A phenylalanine sits in a loop of this target, with two glycines before it and two prolines after. Beside that loop run strands bearing arginines and a lysine, so the site offers a binder both greasy rings and positive charge. The target is the NSFL1 cofactor p47 from Symbiodinium, possibly just one domain of it, and the binder is a nanobody of 124 residues. Every structure and binding effect here is computed, and none is measured.

Target sequence: MVRFLYAGFPALFLAEVARCTDSVAFARAVDATKPKTKIQIRFHDGTRKAQEFNEDHTVGDLRAFCAQCVGGQAMTIMGGFPPKPIADDQLTLKDAGLLNAAVTVKPA

Starting nanobody: QVQLQESGGGLVQAGDSLRLSCAASGRTSSIAVMGWFRQAPGKEREFVAGIRLSDGRTHYADFVKGRFTISRDNVKNTVYLQMNSLKPEDTAVYYCAADDFPGVSDEAGDYDYWGQGTQVTVSS

Co-folded model of the target and the binder:
């Protein structure tokens, strides 16, 4: 039973899933010698991903990763508590308060 | 598998208060957030309030304006919605929702578990 997928037209889901499993849209790869953090990401189609970053990666790096997963579609990233749009791309994940956070990606 | 059961709905007059309860049962240890949505006839289901169970932090829709309070009892696996100063426009079926993802969301599609709903009717 394919209640979770539209069996005739899986191409959009496959493209998003493939892009989410492709490893990097970062300007800088995760550096194993630096402090790391894991961010849980929920996408609008229900897809969830736990992605590792360095604490000194930026909000812009997080946004670029999410943008790759959604195929470049316009999006808003909701984070924090209460959830608010994340806007300051130049902040590190640490300074943005996003260490080990859960974020939700919505269509813009 | 998680089951959610709402209670506490009913018919009240404008200005009255009601307290809704939602008891969770089954595999409740994985639930990270719980919340309330409502649906008036002919309208989409809309977010009312949510709570993160680990720390009790809350989030409210703008229309609540301090009239409603969500709270939790983690021992009973139950959340409550205290609704004060009720208005006729609060008339709706109120649904409890829960999810394993540790972020409260105002989108109904982000919640895996739902109750059957409890009717709240506020007469003028």
């Amino acid at each position: 039973m394919v209640r979770f997928l539209y069996a005739g037209f899986p191409a959009l889901f496959l493209a998003e899933v493939a892009r989410c499993t492709d490893s990097v849209a970062f300007a800088r790869a995760v550096d194993a010698t630096k402090p790391k953090t894991k961010i849980q990401i929920r996408f609008h189609d229900g897809t969830r991903k736990a992605q590792e970053f360095n604490e000194d990666h930026t909000v812009g790096d997080l946004r670029a990763f999410c943008a790759q997963c959604v195929g470049g579609q316009a999006m808003t990233i909701m984070g924090g508590f209460p959830p608010k749009p994340i806007a300051d791309d130049q902040l590190t994940l640490k300074d943005a308060g996003l260490l080990n956070a859960a974020v939700t990606v919505k269509p813009a | 598998q998680v089951q959610l059961q709402e209670s506490g709905g009913g018919l009240v007059q404008a200005g009255d208060s009601l307290r809704l309860s939602c008891a969770a049962s089954g595999r409740t240890s994985s639930i990270a957030v719980m919340g309330w949505f409502r649906q008036a006839p002919g309208k989409e289901r809309e977010f009312v309030a949510g709570i993160r169970l680990s720390d009790g932090r809350t989030h409210y829709a703008d229309f609540v304006k301090g009239r409603f309070t969500i709270s939790r009892d983690n021992v009973k696996n139950t959340v409550y919605l205290q609704m004060n100063s009720l208005k006729p426009e609060d008339t709706a079926v109120y649904y409890c929702a829960a999810d394993d993802f540790p972020g409260v969301s105002d989108e109904a599609g982000d919640y895996d578990y739902w109750g059957q709903g409890t009717q709240v009717t506020v007469s003028s």

Numbering runs sequentially along each chain and follows no antibody scheme. The nanobody's CDR2 meets the target loop at F81, P82 and P83, while its CDR3 lies mainly against the strands carrying Q40, R42, R48 and K106. Edits are always to the binder. Each candidate is built on the running best, initially the starting design, and compared with it.

The first candidate carries F101G, G103R and D106Y, all in CDR3. F101 packs against target Q40, I41, R42, R48, A102 and V103, the backbone of G103 hydrogen-bonds to target R42, and D106 pairs with target K106. The predicted outcome is a large loss of affinity. No reliable pose emerges, so new contacts are unknown. Deleting a broadly packed ring and adding positive charge to a basic site could each be costly.

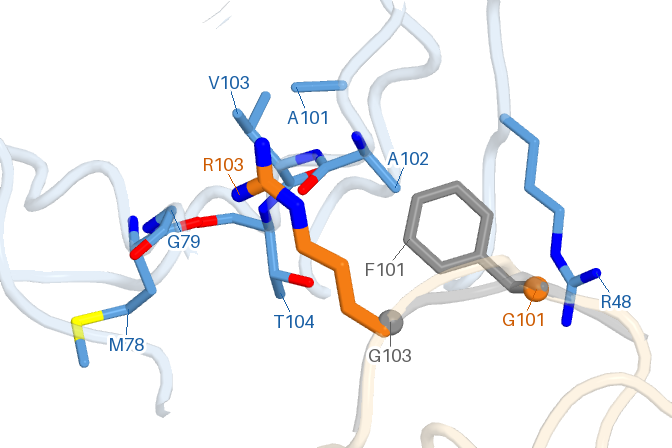
F101G and G103R are overlaid on the earlier pose near target R48, A102 and V103, with old side chains gray, new ones orange and target residues blue. Dashes in these pictures mark polar contacts in a single prediction; only those that persist from model to model count as bonds in the text.

Next come R57L, H59I and D100N. In CDR2, R57 rests on target F81 and hydrogen-bonds to its backbone, and H59 lies on target P82 and P83. In CDR3, D100 only grazes target R48. The computed change in binding is a decrease, and the complex cannot be placed with confidence. Leucine cannot make arginine's side-chain hydrogen bond, and isoleucine has no flat face for the prolines, either of which may matter.

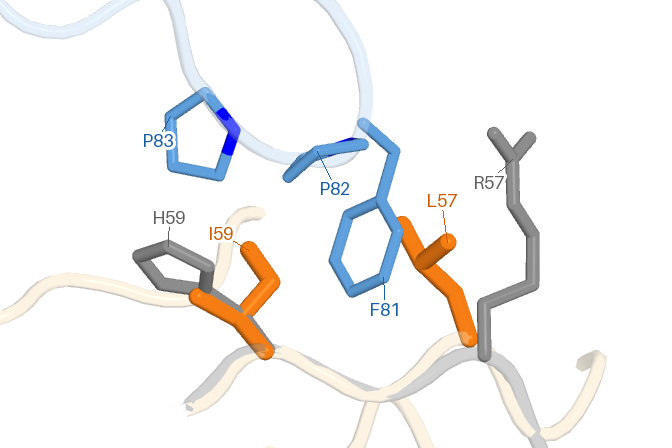
H59I and R57L are overlaid on the earlier pose beside target F81, P82 and P83.

H59N and F101I replace the histidine on the target's prolines and the phenylalanine on its strands. This binder is predicted to be a much weaker hit than the running best, and its pose is uncertain. Isoleucine keeps position 101 hydrophobic, so greasiness alone may not suffice there, although H59N could share the blame.

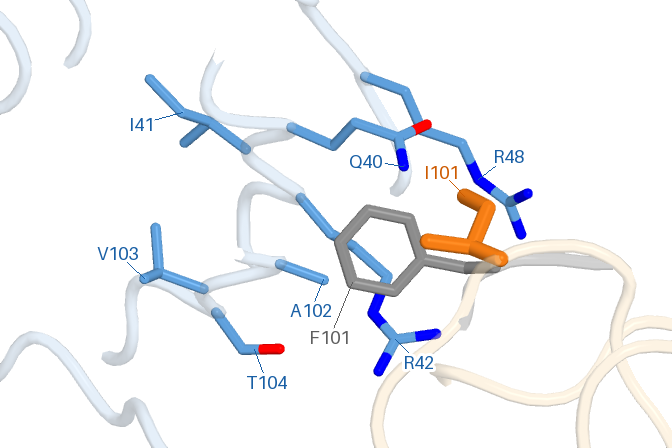
F101I is overlaid on the earlier pose among target Q40, R42, R48 and V103.

Consider R52V with T58Y in CDR2, where R52 packs against target F81 and T58 just brushes it. In the prediction, the pair worsens binding and leaves no dependable pose. Arginine can lay its long chain and flat tip along an aromatic ring, and valine probably lacks the reach.

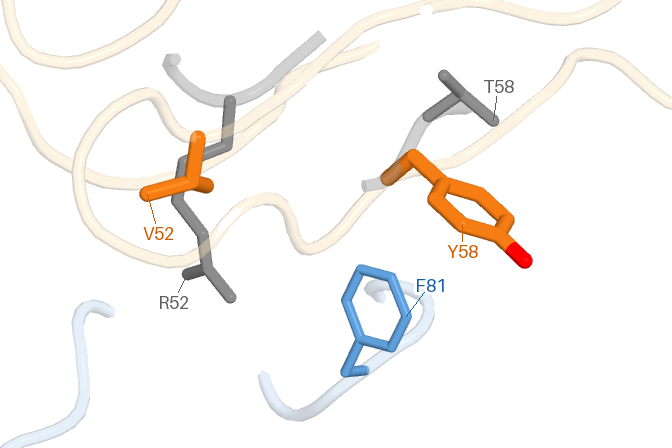
R52V and T58Y are shown with target F81.

R57Y and D110N touch both halves of the site. R57 holds target F81, while D110 in CDR3 meets target R42 through packing, a backbone hydrogen bond and a salt bridge. The edits appear strongly detrimental to predicted binding, with no settled pose. Asparagine keeps aspartate's shape without its charge, so the forfeited salt bridge is one plausible cause.

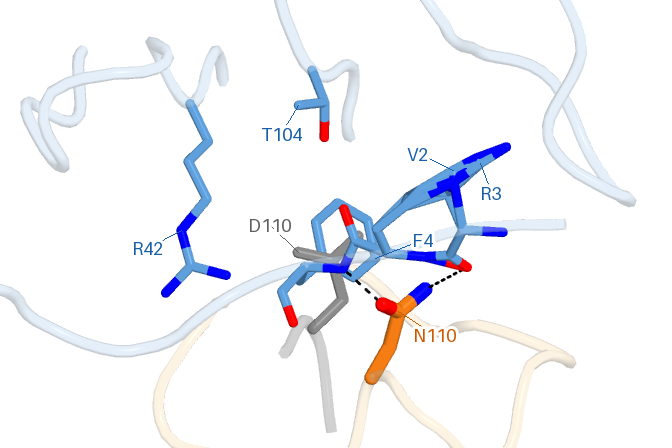
D110N is shown with target R42, T104 and nearby residues.

G103E and V104I alter the glycine whose backbone bonds to target R42 and the valine that leans on target F81. From what the model says, they likely diminish binding. No trustworthy pose explains why. An acid might seem suited to a basic site, but position 103 also lies close to the target's largely nonpolar loop.

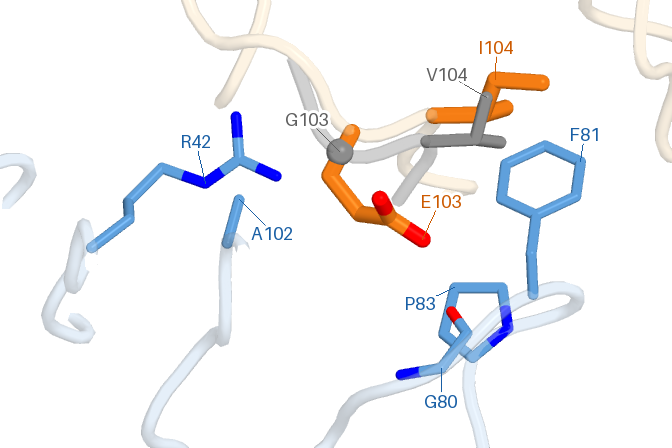
G103E and V104I are shown with target R42, F81, P83 and A102.

R57F, T58L and P102H change two neighbors of target F81 and the CDR3 proline that packs on target Q40. Predicted affinity falls sharply, and the binding mode is unresolved. Leucine, tyrosine and phenylalanine at 57 have now all appeared in losing candidates, which suggests that arginine offers more than bulk, though none was tried alone.

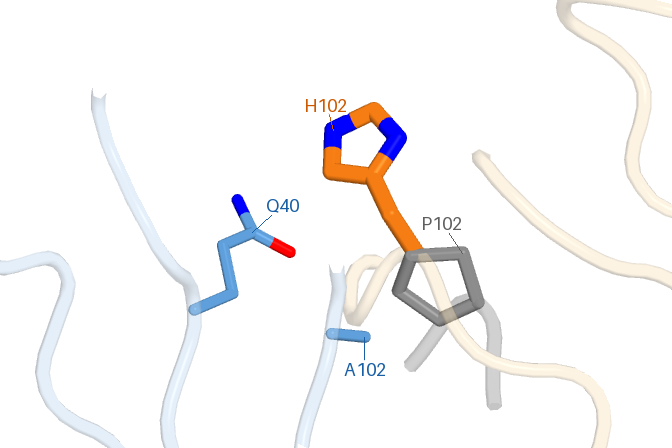
P102H is shown with target Q40 and A102.

The next candidate combines F101Y, G103H and E107D. F101 covers the target strands, G103 reaches target R42 through its backbone, and E107 packs and pairs with target K106. Computed binding increases, and this becomes the running best with all three edits carried forward.

Y101 keeps most of the old packing and adds hydrogen bonds to the target backbone at Q40, R42 and V103. H103 packs against target P83, A102, V103 and T104, and hydrogen-bonds to T104 and the A102 backbone. D107 retains the salt bridge to K106. Elsewhere, binder D100 takes over target R48 from D99, H59 shifts from target P83 toward F81, and P102 lets go of target Q40. The likely advantage is that both new rings can pack and hydrogen-bond at once, but the credit cannot be divided among the edits.

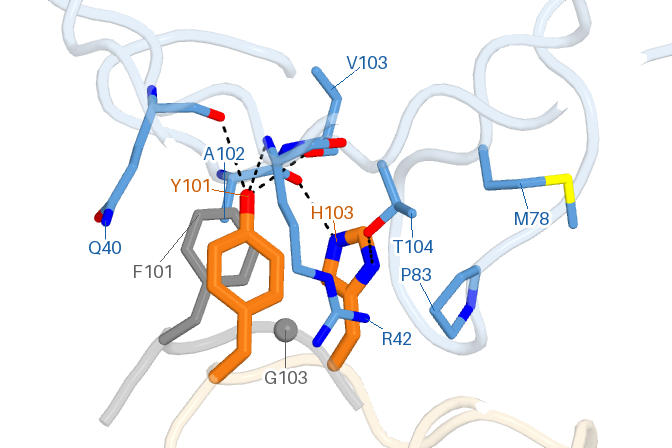
F101Y and G103H are shown with target Q40, R42, P83, A102, V103 and T104.

Y101F, H103E and D107E revisit those positions, which now hold the target's strand backbone, T104 and K106. The result is predicted to be a far weaker hit than the running best, with no credible pose. Two of the edits restore original residues, so this sequence differs from the starting design only by glutamate at 103. That points to the acid as a poor fit, on top of the lost tyrosine hydroxyl.

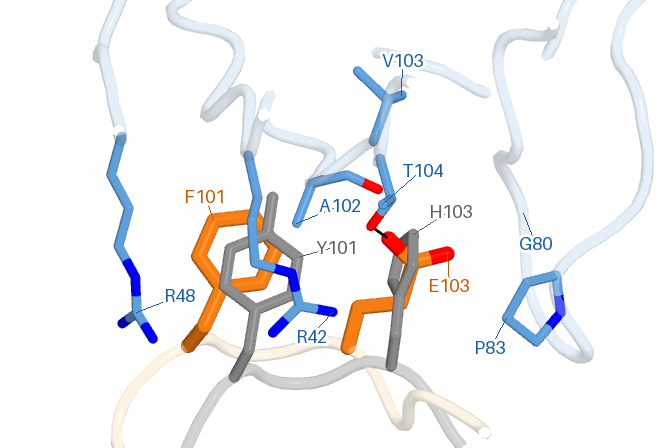
Y101F and H103E are shown with target R42, R48, A102, V103 and T104.

Take T58V and P102S, at residues that scarcely reach target F81 and A102, respectively. Together they greatly worsen modelled binding, and the pose becomes unreliable. Direct contacts do not explain this. Proline may be holding CDR3 in shape between Y101 and H103.

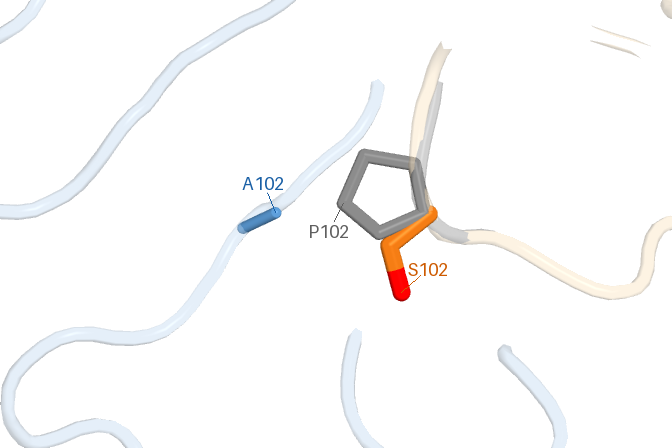
P102S is overlaid on the earlier pose beside target A102.

T58A, V104S and D110E follow. T58 skims target F81, V104 packs against it, and D110 pairs with target K106 in the running best. The set appears very harmful to predicted binding, and no firm pose is found. Serine would put a small polar group where valine covered an aromatic ring, a possible source of the loss.

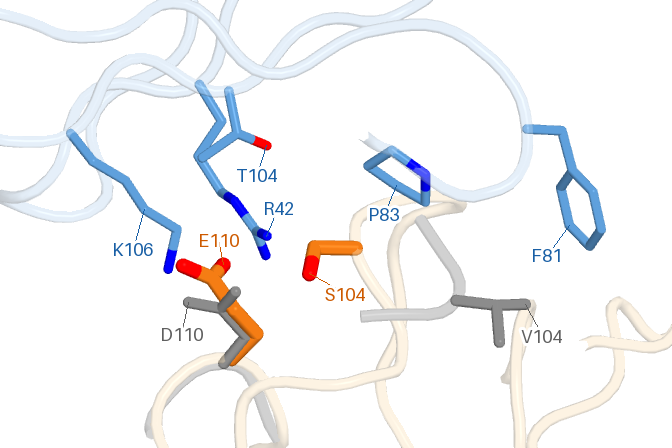
D110E and V104S are overlaid on the earlier pose near target R42, F81 and K106.

D99K and P102Y change an aspartate paired with target R42 and the proline at the fringe of target A102. According to the model, they likely reduce binding by a wide margin. The pose is undetermined, but lysine would be expected to repel R42, and the proline's restraint on the loop is gone too.

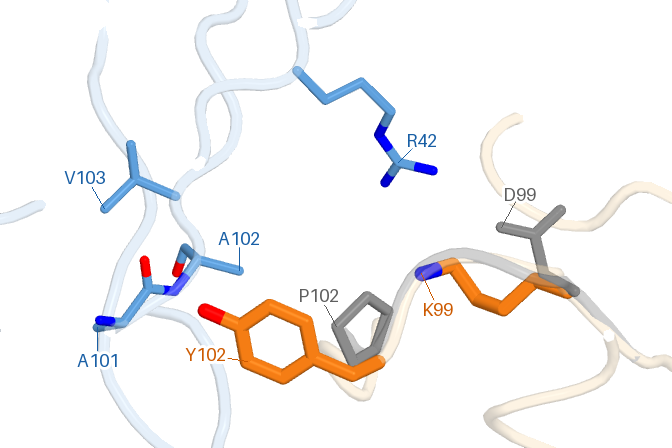
P102Y and D99K are overlaid on the earlier pose near target R42, A102 and V103.

H59I and D110E replace the histidine on target F81 and P82 and the aspartate paired with target K106. The predicted outcome is a loss of affinity. I59 touches the same residues, E110 keeps the salt bridge and adds a backbone hydrogen bond to target R42, and Y101 gains contact with target I41. These contacts do not account for the loss, and they show that touching more need not mean a better prediction.

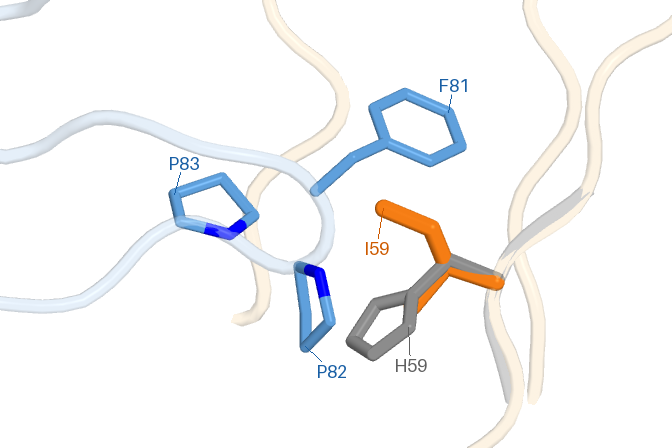
H59I is shown beside target F81, P82 and P83, with the old binder laid onto the new pose.

D100Y and Y101L act on the aspartate paired with target R48 and the tyrosine bonded to the target's strand backbone. Computed binding shows a large decrease, without a convincing pose. Tyrosine cannot supply the charge at 100, and leucine offers neither ring nor hydroxyl at 101, so both could contribute.

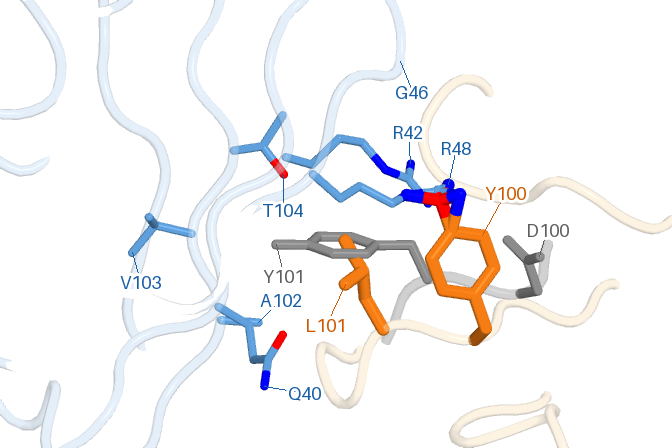
Y101L and D100Y are shown with target Q40, R42, R48 and V103.

D106M and G109E alter two CDR3 residues that have no consistent target contact in the running best. This binder is predicted to be a far stronger hit, and it becomes the running best, keeping both edits.

M106 packs on target P83, and E109 forms a salt bridge with target K106. Binder H59 returns to P83 as well, and D110 regains its backbone hydrogen bond to target R42. H103 leaves target P83 and V103 and bonds to the backbone of target G79. The gain probably comes from matching idle positions to their surroundings, with a flexible nonpolar chain for the proline and an acid for the lysine, though neither edit is tested alone.

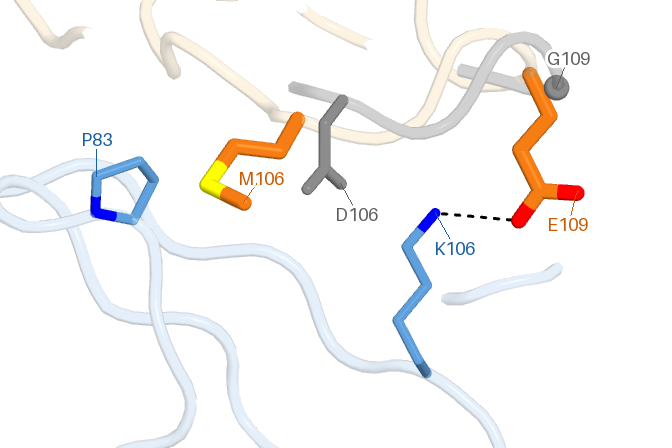
D106M and G109E are shown with target P83 and K106.

Now consider H59F, D100L and S105T. H59 packs on target F81 and P83, D100 pairs with target R48, and S105 in CDR3 lightly touches target R42. The prediction has them worsening binding considerably. F59 lies on F81 and P82, L100 makes no lasting contact, and T105 grazes R42 and P83. Binder M106 comes off P83, while H103 stops packing on target T104 and moves its backbone bond from G79 to G80. The lost salt bridge and the loosened hold on P83 are the likely costs.

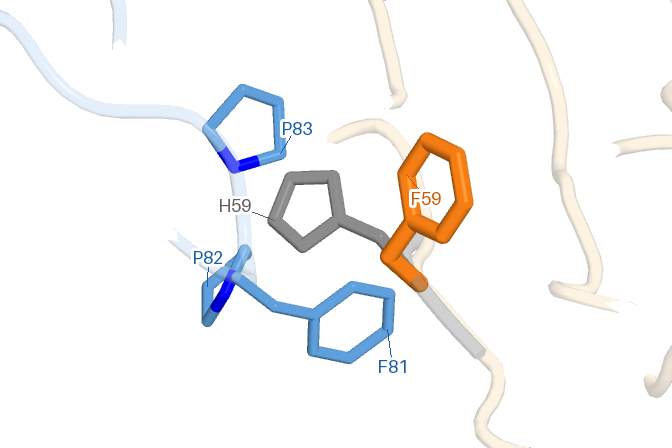
H59F is shown beside target F81, P82 and P83, with the old binder laid onto the new pose.

T58R and D100F replace the threonine at the edge of target F81 and the acid paired with target R48. They appear highly unfavorable to predicted binding, and the pose is in doubt. Every candidate that removes the charge at 100 has fared worse, consistent with a useful pairing to R48, although each has other edits too.

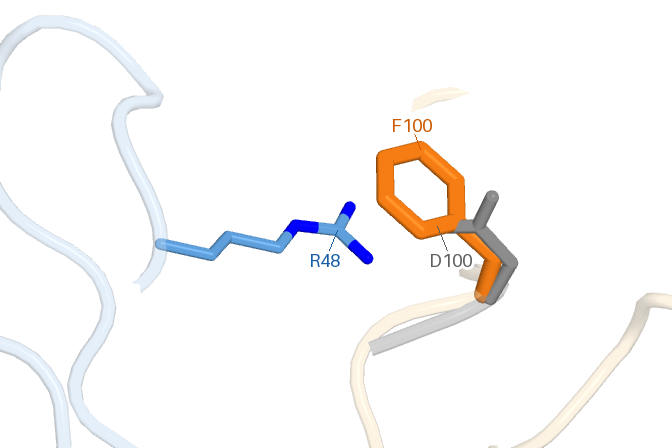
D100F is overlaid on the earlier pose beside target R48.

D99S and Y101H involve the acid paired with target R42 and the tyrosine that now bonds to the target backbone at Q40, I41, R42 and V103. The model suggests that they greatly diminish binding, and it offers no secure pose. Serine gives up the charge, and histidine, though aromatic and polar, may be too short to reach where tyrosine's hydroxyl does.

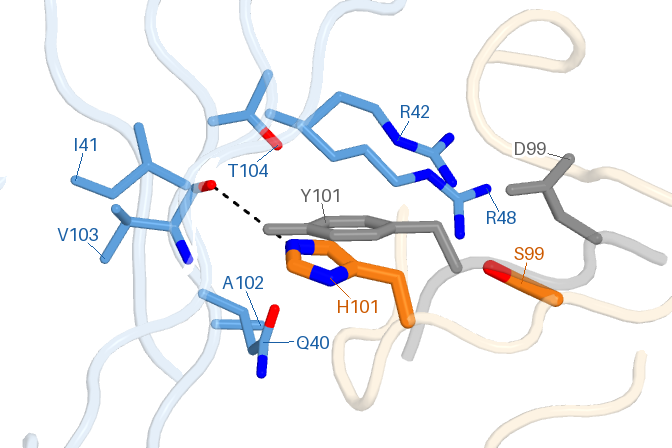
Y101H and D99S are shown with target Q40, I41, R42, R48 and V103.

Another candidate carries T58V, D107E and D110T. T58 is marginally in contact with target F81, D107 packs and pairs with target K106, and D110 bridges target R42 and K106. A large loss of affinity is predicted, and no pose can be trusted. The starting design accommodates glutamate at 107, so suspicion falls more on the lost charge at 110, or on T58V, which appeared in an earlier loss.

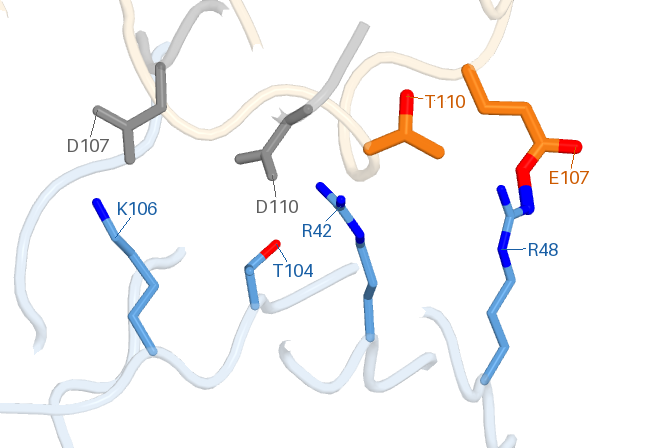
D110T and D107E are shown with target R42, R48, T104 and K106.

The best design overall carries F101Y, G103H, D106M, E107D and G109E. Its predicted binding is far better than that of the start, and its interface is modelled with confidence.

Final nanobody: QVQLQESGGGLVQAGDSLRLSCAASGRTSSIAVMGWFRQAPGKEREFVAGIRLSDGRTHYADFVKGRFTISRDNVKNTVYLQMNSLKPEDTAVYYCAADDYPHVSMDAEDYDYWGQGTQVTVSS

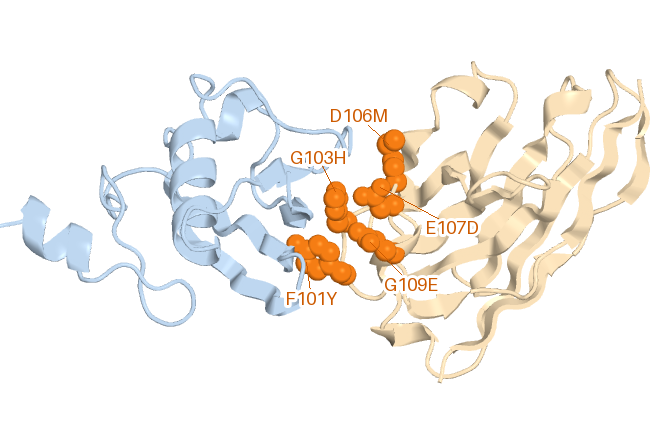
The whole final complex is shown with the target pale blue, the binder pale orange and the side chains that differ from the start as orange spheres.

For this target, the predictions favor two polar rings at the center of CDR3. Tyrosine at 101 packs across the target strands and bonds to their backbone, and histidine at 103 lies against target M78, A102 and T104, bonding to T104 and the G79 backbone. Around these, they favor acids facing the target's basic residues: D99 for R42, D100 for R48, D107 and E109 for K106, and D110 for both R42 and K106. The target loop is best served by flat or nonpolar surfaces, with binder R52, R57, H59 and V104 on F81, and H59 and M106 on P83.

The predictions argue against small or aliphatic residues at 101, charged residues at 103, and neutralizing or reversing those acids. They also favor keeping the CDR2 arginines and histidine, along with T58 and P102, which touch little but may support loop shape. Because the edits came in groups, these preferences are firmer for the combination than for any single position.